# A minibinder against a Marsarchaeota pyridoxamine 5'-phosphate oxidase domain protein

The target was the pyridoxamine 5'-phosphate oxidase N-terminal domain-containing protein from Candidatus Marsarchaeota group 2.

Target sequence: MVKVDLRDPKIIGLLSKPLLLRLATVSGDCIPHVSSVWFLFDGGFFWVSTSVDRLKVKNIMKNPRVALIVDTDTQPYEGVIVEGLAELVHEGVRDVTRRIVEKYVPKNQWSHTFDELMRYPRVLIRIRPSKVLDIMSYRRL

Starting binder: SKKDELVAFMKEVYEFLKEKDKKGEDDDEFDGDDLSSKEMTAALNFFKENGIDLSTLSPSTTAFMMSLLIQLMKAQQ

In silico complex, binder last:
Amino acid sequence: MVKVDLRDPKIIGLLSKPLLLRLATVSGDCIPHVSSVWFLFDGGFFWVSTSVDRLKVKNIMKNPRVALIVDTDTQPYEGVIVEGLAELVHEGVRDVTRRIVEKYVPKNQWSHTFDELMRYPRVLIRIRPSKVLDIMSYRRL
Amino acid sequence: SKKDELVAFMKEVYEFLKEKDKKGEDDDEFDGDDLSSKEMTAALNFFKENGIDLSTLSPSTTAFMMSLLIQLMKAQQ
């Protein structure tokens, strides 16, 4: 694993693609959980939008330590592994959720998808990176 | 204001979770062991001052509501 800077244009380019983020959280009893989520990388943070009643939200309230991976499924195999601290934020949830929808969803489905996501109360998970590693493409062999 | 937005959000969460409690959809228990006595008091005062009746909720949902509020208040700091 090679340490990298999230300001590197190659990494910023990777994180701008509609790749899934696999988010690891832990319960108060140290039980790990993994989920696949949409994300936005902005302002030096990873942003995830979620319904307030999800397990990842409960886990983060008990333990803010998280890990994530964002990588490609096809060659060239590239990705980052990130360790960080998560914080729950309600401010800007509509704006960030809209930007996430626009990243992942075709334009003719933006309004419908956004409306469906906003039917239930949502919160943002803001993840501050503390350690960032590059996954080299040959590690996928 | 940020305070008004937080109150509106917590009311929305309250109505959502109250309806979920009535349907019996609470598979994951949550406790408030992470909250200090001061935090618990602050959360209870917040809900009382804003007309959010925690007695309508299960104990697990009540603990979740208090913990969520405290987390969101800390993020505003």

Every structure and outcome here reflects a computer prediction of the interface, and none was measured at the bench.

## The His90 surface and the patch around Met61

The first step made three swaps in the binder: Leu6Asp, Phe30Tyr and Leu72Phe. On the target, Leu6 had touched His90, Phe30 had lain across Lys58, Met61 and Lys62, and Leu72 had covered Leu88, Val89 and His90. The predicted effect was negative, so the starting design remained the running best. Both new rings kept the old contacts, with Phe72 adding target Val123. Asp6 hydrogen-bonded to His90 but sat near target Glu91, and that repulsion may have outweighed the gains.

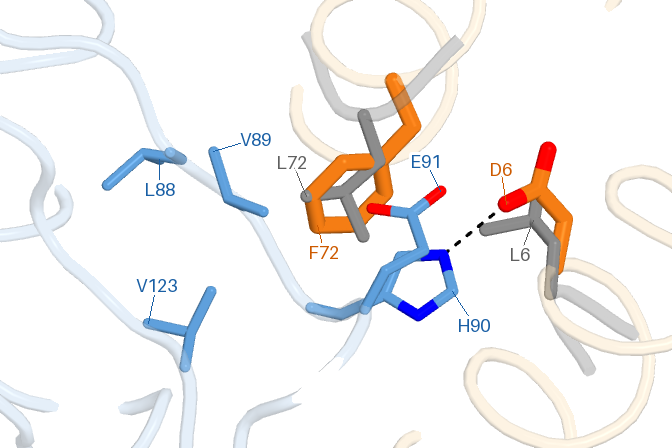
Leu72Phe and Leu6Asp beside target Leu88, His90, Glu91 and Val123, with old side chains gray, new ones orange and target residues blue. In every panel, a dashed line is a polar contact in that particular model; only those that persist from model to model count as bonds in the text.

Next came Phe16Tyr, Ser67Thr and Leu68Phe. Phe16 had rested on target Val52, Asp53, Tyr120 and Pro121, whereas Ser67 and Leu68 had only grazed target Met61, with Leu68 also brushing Leu88. The predicted effect was positive, and all three swaps entered the running best.

Tyr16 kept its packing and added a hydrogen bond to Asp53, Thr67 settled against Met61, and Phe68 reached target Val52, Met61, Leu88 and Val123. Binder Asp28 and Gln76 gained contacts too. Filling a loosely covered hydrophobic patch with a larger ring probably helped, although no swap was isolated.

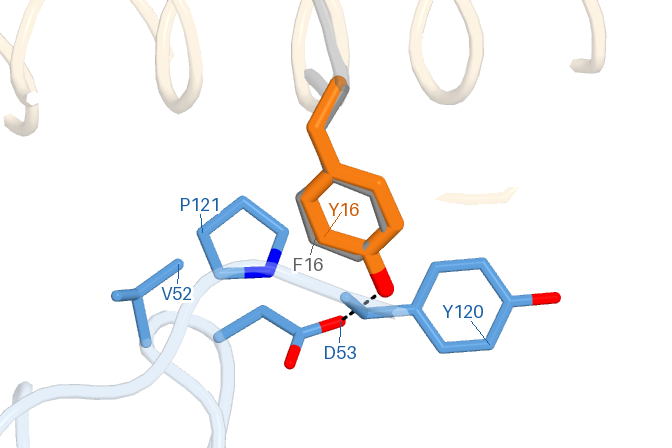
Phe16Tyr with target Val52, Asp53, Tyr120 and Pro121.

Phe30Glu and Phe64Val replaced two rings on the target helix, where Phe30 had covered Lys58, Met61 and Lys62, and Phe64 had covered Val57, Lys58 and Met61. The predicted effect was strongly negative. The binder could no longer be placed reliably, leaving no contacts to read. A charge complementary to the lysines apparently could not make up for so much lost nonpolar surface.

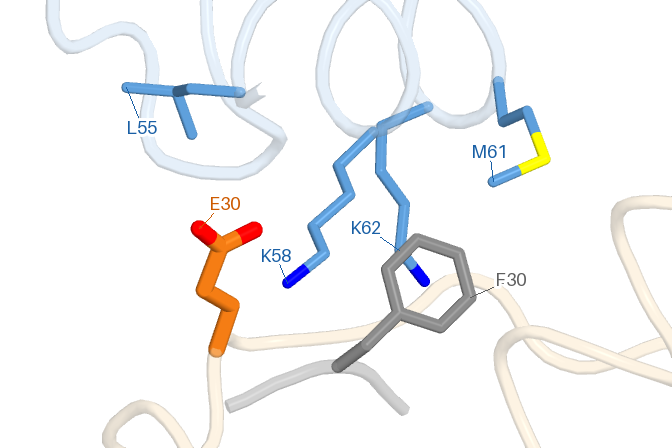
Phe30Glu, laid onto the earlier design's pose, near target Lys58, Met61 and Lys62.

The following step combined Glu5Ser, Gly32Asp and Leu72Ala. Glu5 and Gly32 had merely skimmed target His90 and Lys62, respectively, while Leu72 had spanned target Leu88 to His90. This set had a negative predicted effect. Ser5 stayed peripheral, Asp32 found no lasting partner, and Ala72 hardly reached His90. A methyl group was probably too short to do the leucine's work.

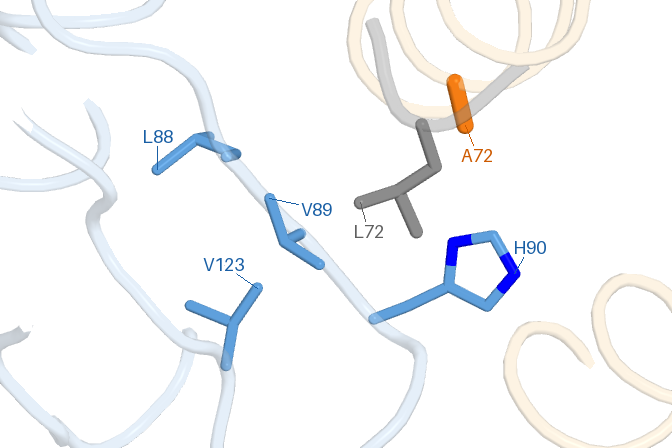
Leu72Ala with target Leu88, Val89, His90 and Val123.

## The Pro121 loop and the charged rim

Glu12Trp and Val13Phe enlarged neighbors on the binder's first helix. Both had touched target Pro121, and Val13 had also met Val52. The prediction showed a large negative effect. Trp12 spread over target Met118, Tyr120 and Pro121, but Phe13 kept only Val52, and the binder's loop traded some of its hydrogen bonds for other polar contacts. The extra bulk may have shifted how the whole binder sat.

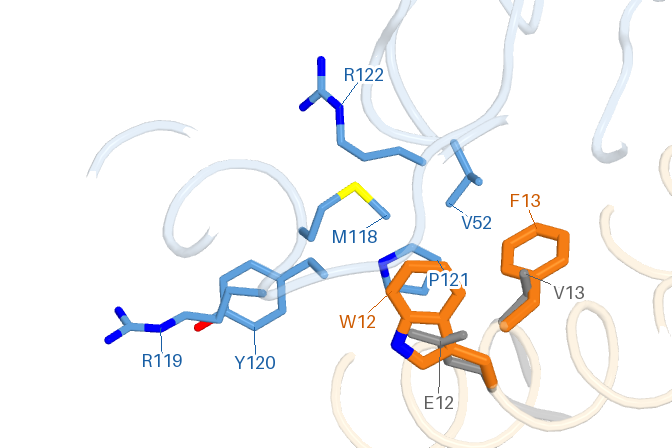
Glu12Trp and Val13Phe near target Val52, Met118, Tyr120 and Pro121.

Glu5Val, Leu6Asn and Asp34Phe came together. Glu5 had brushed target His90, Leu6 had leaned on it, and Asp34 had formed a salt bridge with target Lys62. Their predicted effect was negative. Val5 made no stable contact, Asn6 still met His90, and Phe34 lay against Lys62 without the charge pairing. Losing that bridge or making position 6 polar could have contributed.

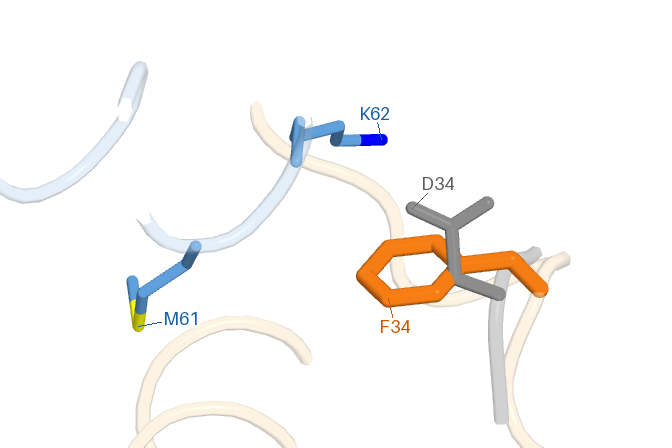
Asp34Phe beside target Met61 and Lys62.

Another step brought Lys2Glu, Asp34Pro and Leu72Lys. On the target, Lys2 had touched Glu91, Asp34 had paired with Lys62, and Leu72 had covered Leu88 to His90. A strongly negative predicted effect followed, with no dependable arrangement of the complex. An acid facing Glu91, a proline constraining the loop and a charge on a largely nonpolar surface were all plausible causes.

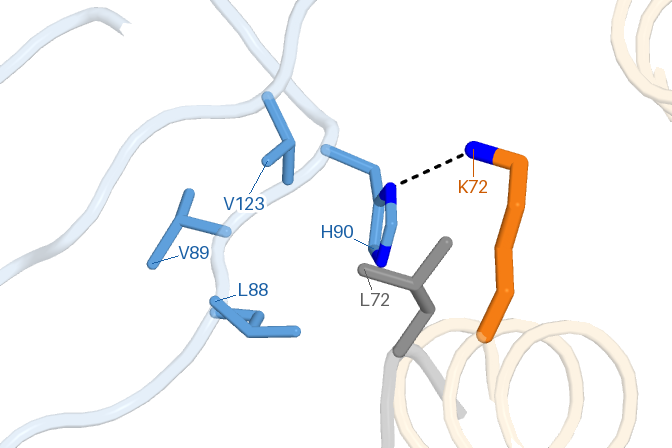
Leu72Lys with target Leu88, Val89, His90 and Val123.

Leu72Lys was then paired with Asp26Asn, changing the same leucine and an aspartate that had bridged to target Lys58. Here the predicted effect was negative. Asn26 had no persistent contact, while Lys72 touched target His90 and hydrogen-bonded to the Leu88 backbone but no longer packed against Leu88 or Val89. The new bond apparently did not repay the lost packing and salt bridge.

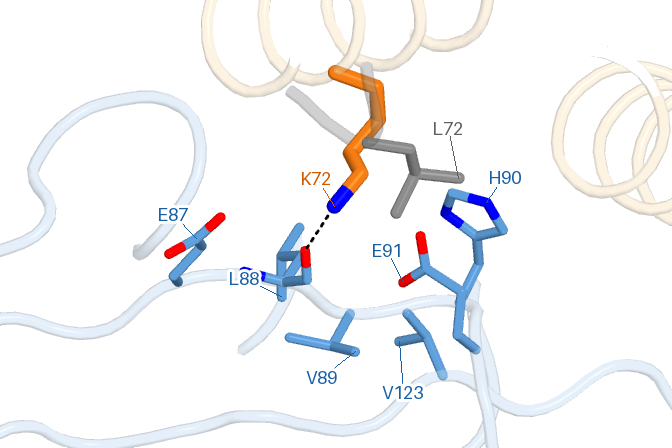
Leu72Lys along target Glu87 to Glu91, with Val123.

## The aromatic rings around Val52 and Met61

Tyr16Thr, Asp31Tyr and Phe64Tyr followed. Tyr16 had bonded to target Asp53 amid Val52, Tyr120 and Pro121. Asp31 had held target Lys62 by a salt bridge and a backbone hydrogen bond, and Phe64 had covered target Val57, Lys58 and Met61. The combination was negative in its predicted effect. Thr16 retained only Pro121, Tyr31 kept only the backbone bond, and Tyr64 gave up Val57 while bonding to the Val52 backbone. The missing ring at position 16 was a likely cost, though each swap sacrificed something.

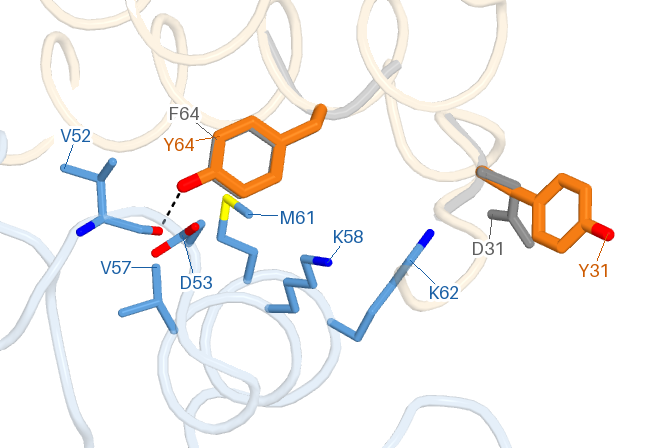
Phe64Tyr and Asp31Tyr with target Val52, Val57, Lys58, Met61 and Lys62.

The next swaps were Glu12Val, Asp28Asn and Phe68Val. On the target, Glu12 had touched Pro121, Asp28 had packed against Lys58 with a backbone hydrogen bond, and Phe68 had spanned Val52, Met61, Leu88 and Val123. The predicted effect was large and negative. Val12 and Asn28 kept their packing, though the hydrogen bond disappeared. Val68 fell short of Leu88 and Val123, probably leaving the hydrophobic patch underfilled.

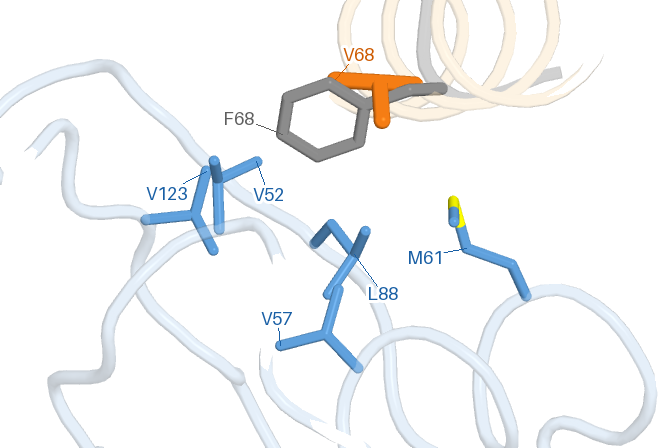
Phe68Val among target Val52, Val57, Met61, Leu88 and Val123.

Tyr16Phe, Leu17Arg and Leu72Gln altered the tyrosine bonded to target Asp53, a leucine just within reach of that aspartate, and the leucine over target Leu88 to His90. Together they had a strongly negative predicted effect. Phe16 lost the hydrogen bond and its contact with target Tyr120, and Arg17 brought positive charge close to target Lys58. Gln72 bonded to His90 and the Leu88 backbone but covered less surface. Repulsion and poorer packing may both have mattered.

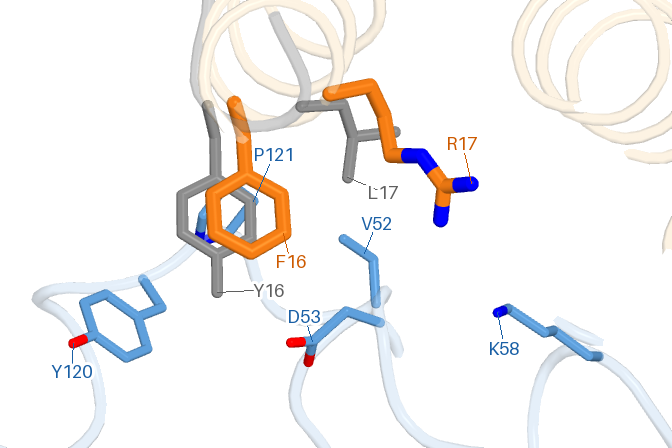
Tyr16Phe and Leu17Arg near target Asp53, Lys58, Tyr120 and Pro121.

## The helix bearing Lys58 and Lys62

Leu6Phe, Asp28Gly and Asp34Leu changed residues that had engaged target His90, Lys58 and Lys62, respectively. The predicted effect was roughly neutral, and the running best stayed as it was. Phe6 still met His90, Gly28 lost steady contact, and Leu34 rested on Lys62. Binder Asp33 took over the salt bridge to that lysine, suggesting that the loop's acids could sometimes stand in for one another.

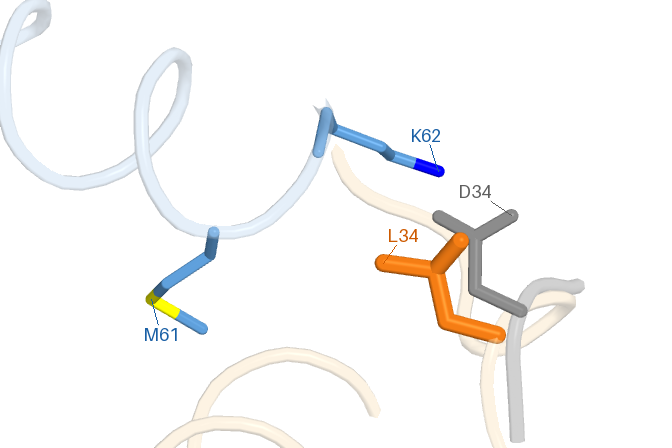
Asp34Leu beside target Met61 and Lys62.

Then came Asp34Ala, Phe68Tyr and Gln76Ile. Asp34 had paired with target Lys62, Phe68 had filled the hydrophobic patch, and Gln76 had touched target His90 while hydrogen-bonding to Glu91. The predicted effect was sharply negative, and no trustworthy placement emerged. Burying a hydroxyl among nonpolar side chains may have been costly, but that could not be separated from removing the two polar side chains.

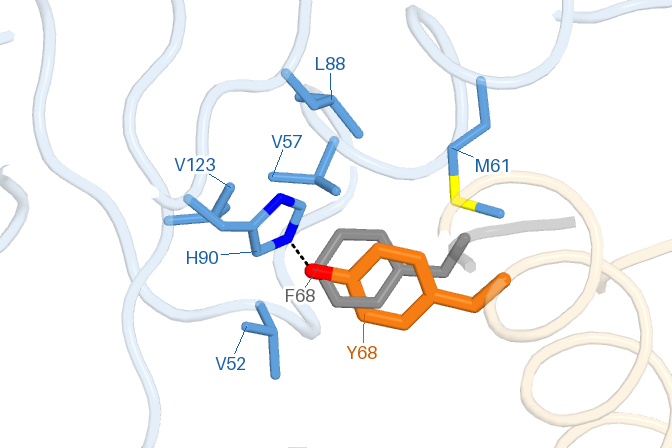
Phe68Tyr among target Val52, Met61, Leu88, His90 and Val123.

Asp26Glu and Phe30Leu lengthened the acid paired with target Lys58 and replaced the ring over target Lys58, Met61 and Lys62. A large negative effect was predicted. Glu26 made no lasting contact, and Leu30 kept both lysines but lost Met61. Each swap preserved charge or hydrophobicity, so reach and shape seemed to matter as well.

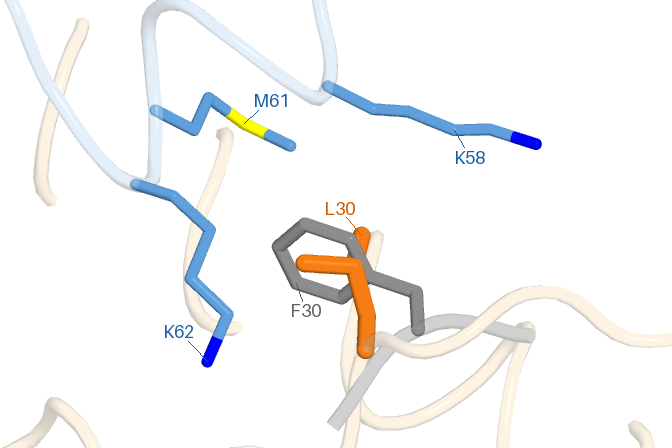
Phe30Leu with target Lys58, Met61 and Lys62.

Glu5Asp and Thr67Ile changed one residue that had grazed target His90 and another that had leaned on target Met61. The predicted effect came out negative. Both replacements kept those same relationships, so their own contacts did not explain the result. Farther away, binder Asp28 and Asp31 lost backbone hydrogen bonds to the target lysines as neighboring residues gained contacts.

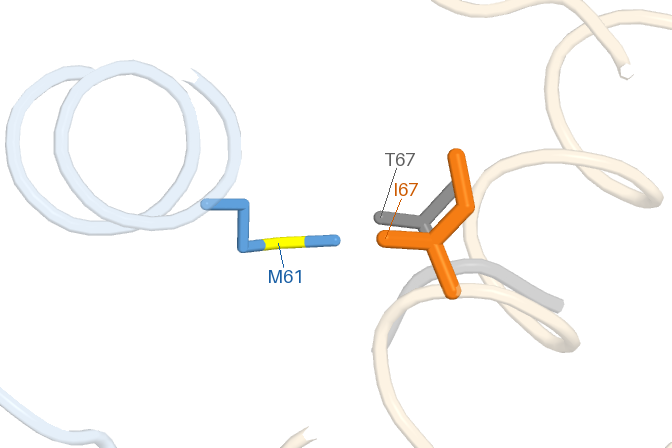
Thr67Ile against target Met61.

## The strands and the adjoining helix

Lys2Arg and Phe9Tyr were made on the binder's first helix, where Lys2 had touched target Glu91 and Phe9 had lain against target His90 and Arg122. The pair had a positive predicted effect and joined the running best. Arg2 formed a salt bridge with Glu91, while Tyr9 kept the ring's packing and hydrogen-bonded to the Arg122 backbone. Either could have helped, since both offered a polar group to a partner already close by.

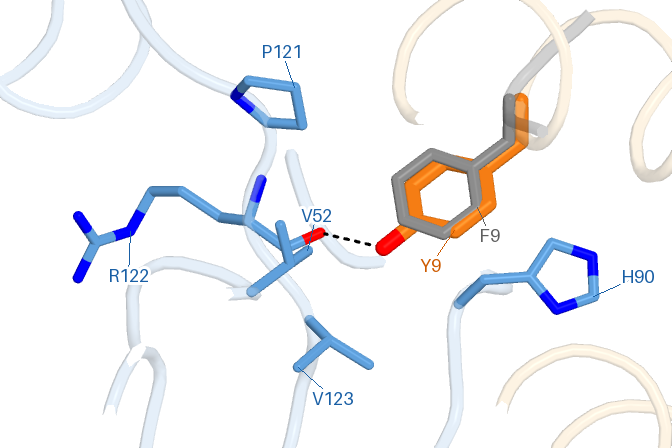
Phe9Tyr with target Val52, His90, Pro121, Arg122 and Val123.

The next step combined Met40Lys and Gln71Asn. Met40, on the binder's second helix, had made no consistent target contact, and Gln71 had touched target Met61 and bonded to its backbone. The predicted effect was positive, and both swaps were carried into the running best. Lys40 likewise had no steady partner, and Asn71 kept the packing without the bond, so these contacts offered no clear explanation. Binder Phe68 now also reached target Val57, perhaps reflecting a small resettling.

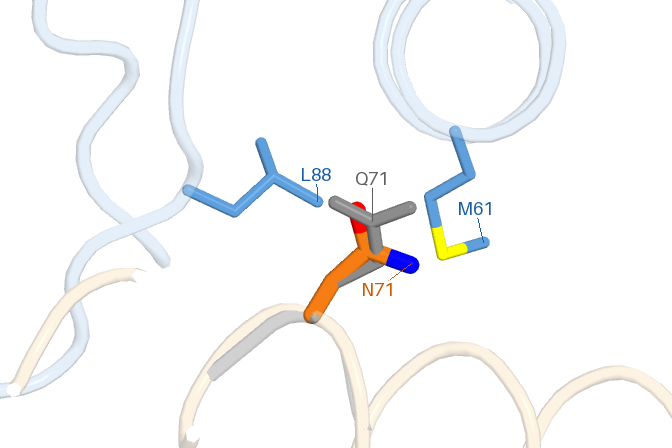
Gln71Asn near target Met61 and Leu88.

Phe64Leu and Leu72Tyr replaced the ring on target Val57, Lys58 and Met61 and the leucine on target Leu88, Val89 and His90. Their predicted effect was strongly negative, and neither was kept. Leu64 held only Lys58, Tyr72 held only His90, and binder Arg2 lost its salt bridge. The leucine was probably too small for its site and the tyrosine poorly shaped for the strand.

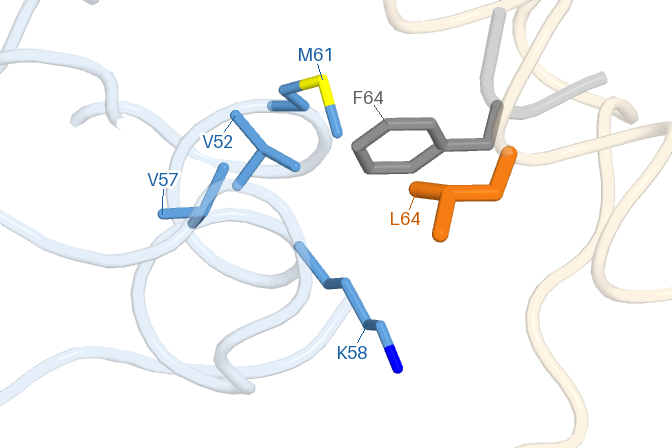
Phe64Leu with target Val52, Val57, Lys58 and Met61.

## The whole interface

The overall best design carried Lys2Arg, Phe9Tyr, Phe16Tyr, Met40Lys, Ser67Thr, Leu68Phe and Gln71Asn. It was predicted to be far better than the start, with a confidently modelled interface.

Final binder: SRKDELVAYMKEVYEYLKEKDKKGEDDDEFDGDDLSSKEKTAALNFFKENGIDLSTLSPSTTAFMMTFLINLMKAQQ

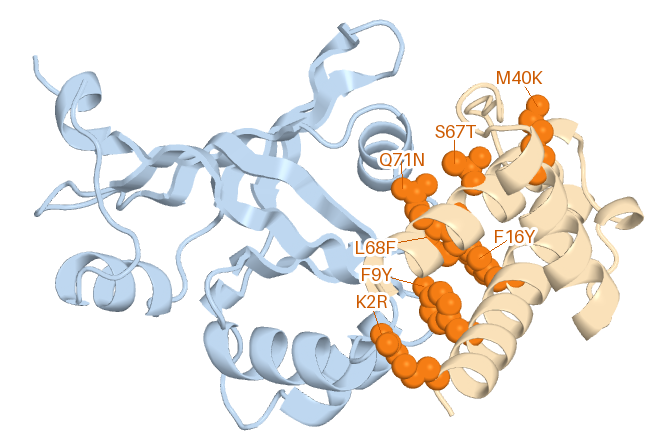
The final complex, with the target pale blue, the binder pale orange and side chains that differ from the start as orange spheres.

The predictions favored a well-fitted hydrophobic center. Binder Phe30 and Phe64 covered the target helix around Met61, Phe68 filled the patch formed by target Val52, Val57, Met61, Leu88 and Val123, and Leu72 lay along target Leu88 to His90. Every step that replaced one of these four fared worse, although other swaps always came along. Beside them, the favored design kept compact side chains at binder positions 13, 67 and 71.

Around that center, the predictions favored polar contacts that left the packing intact: binder Tyr9 to the target Arg122 backbone, Tyr16 to target Asp53, Arg2 and Gln76 to target Glu91, and an acidic loop facing target Lys58 and Lys62. They disfavored designs that shrank the central rings or made them polar, added bulk at binder positions 12 and 13, exchanged packing for hydrogen bonds at position 72, or brought new like charges near target Glu91 or Lys58.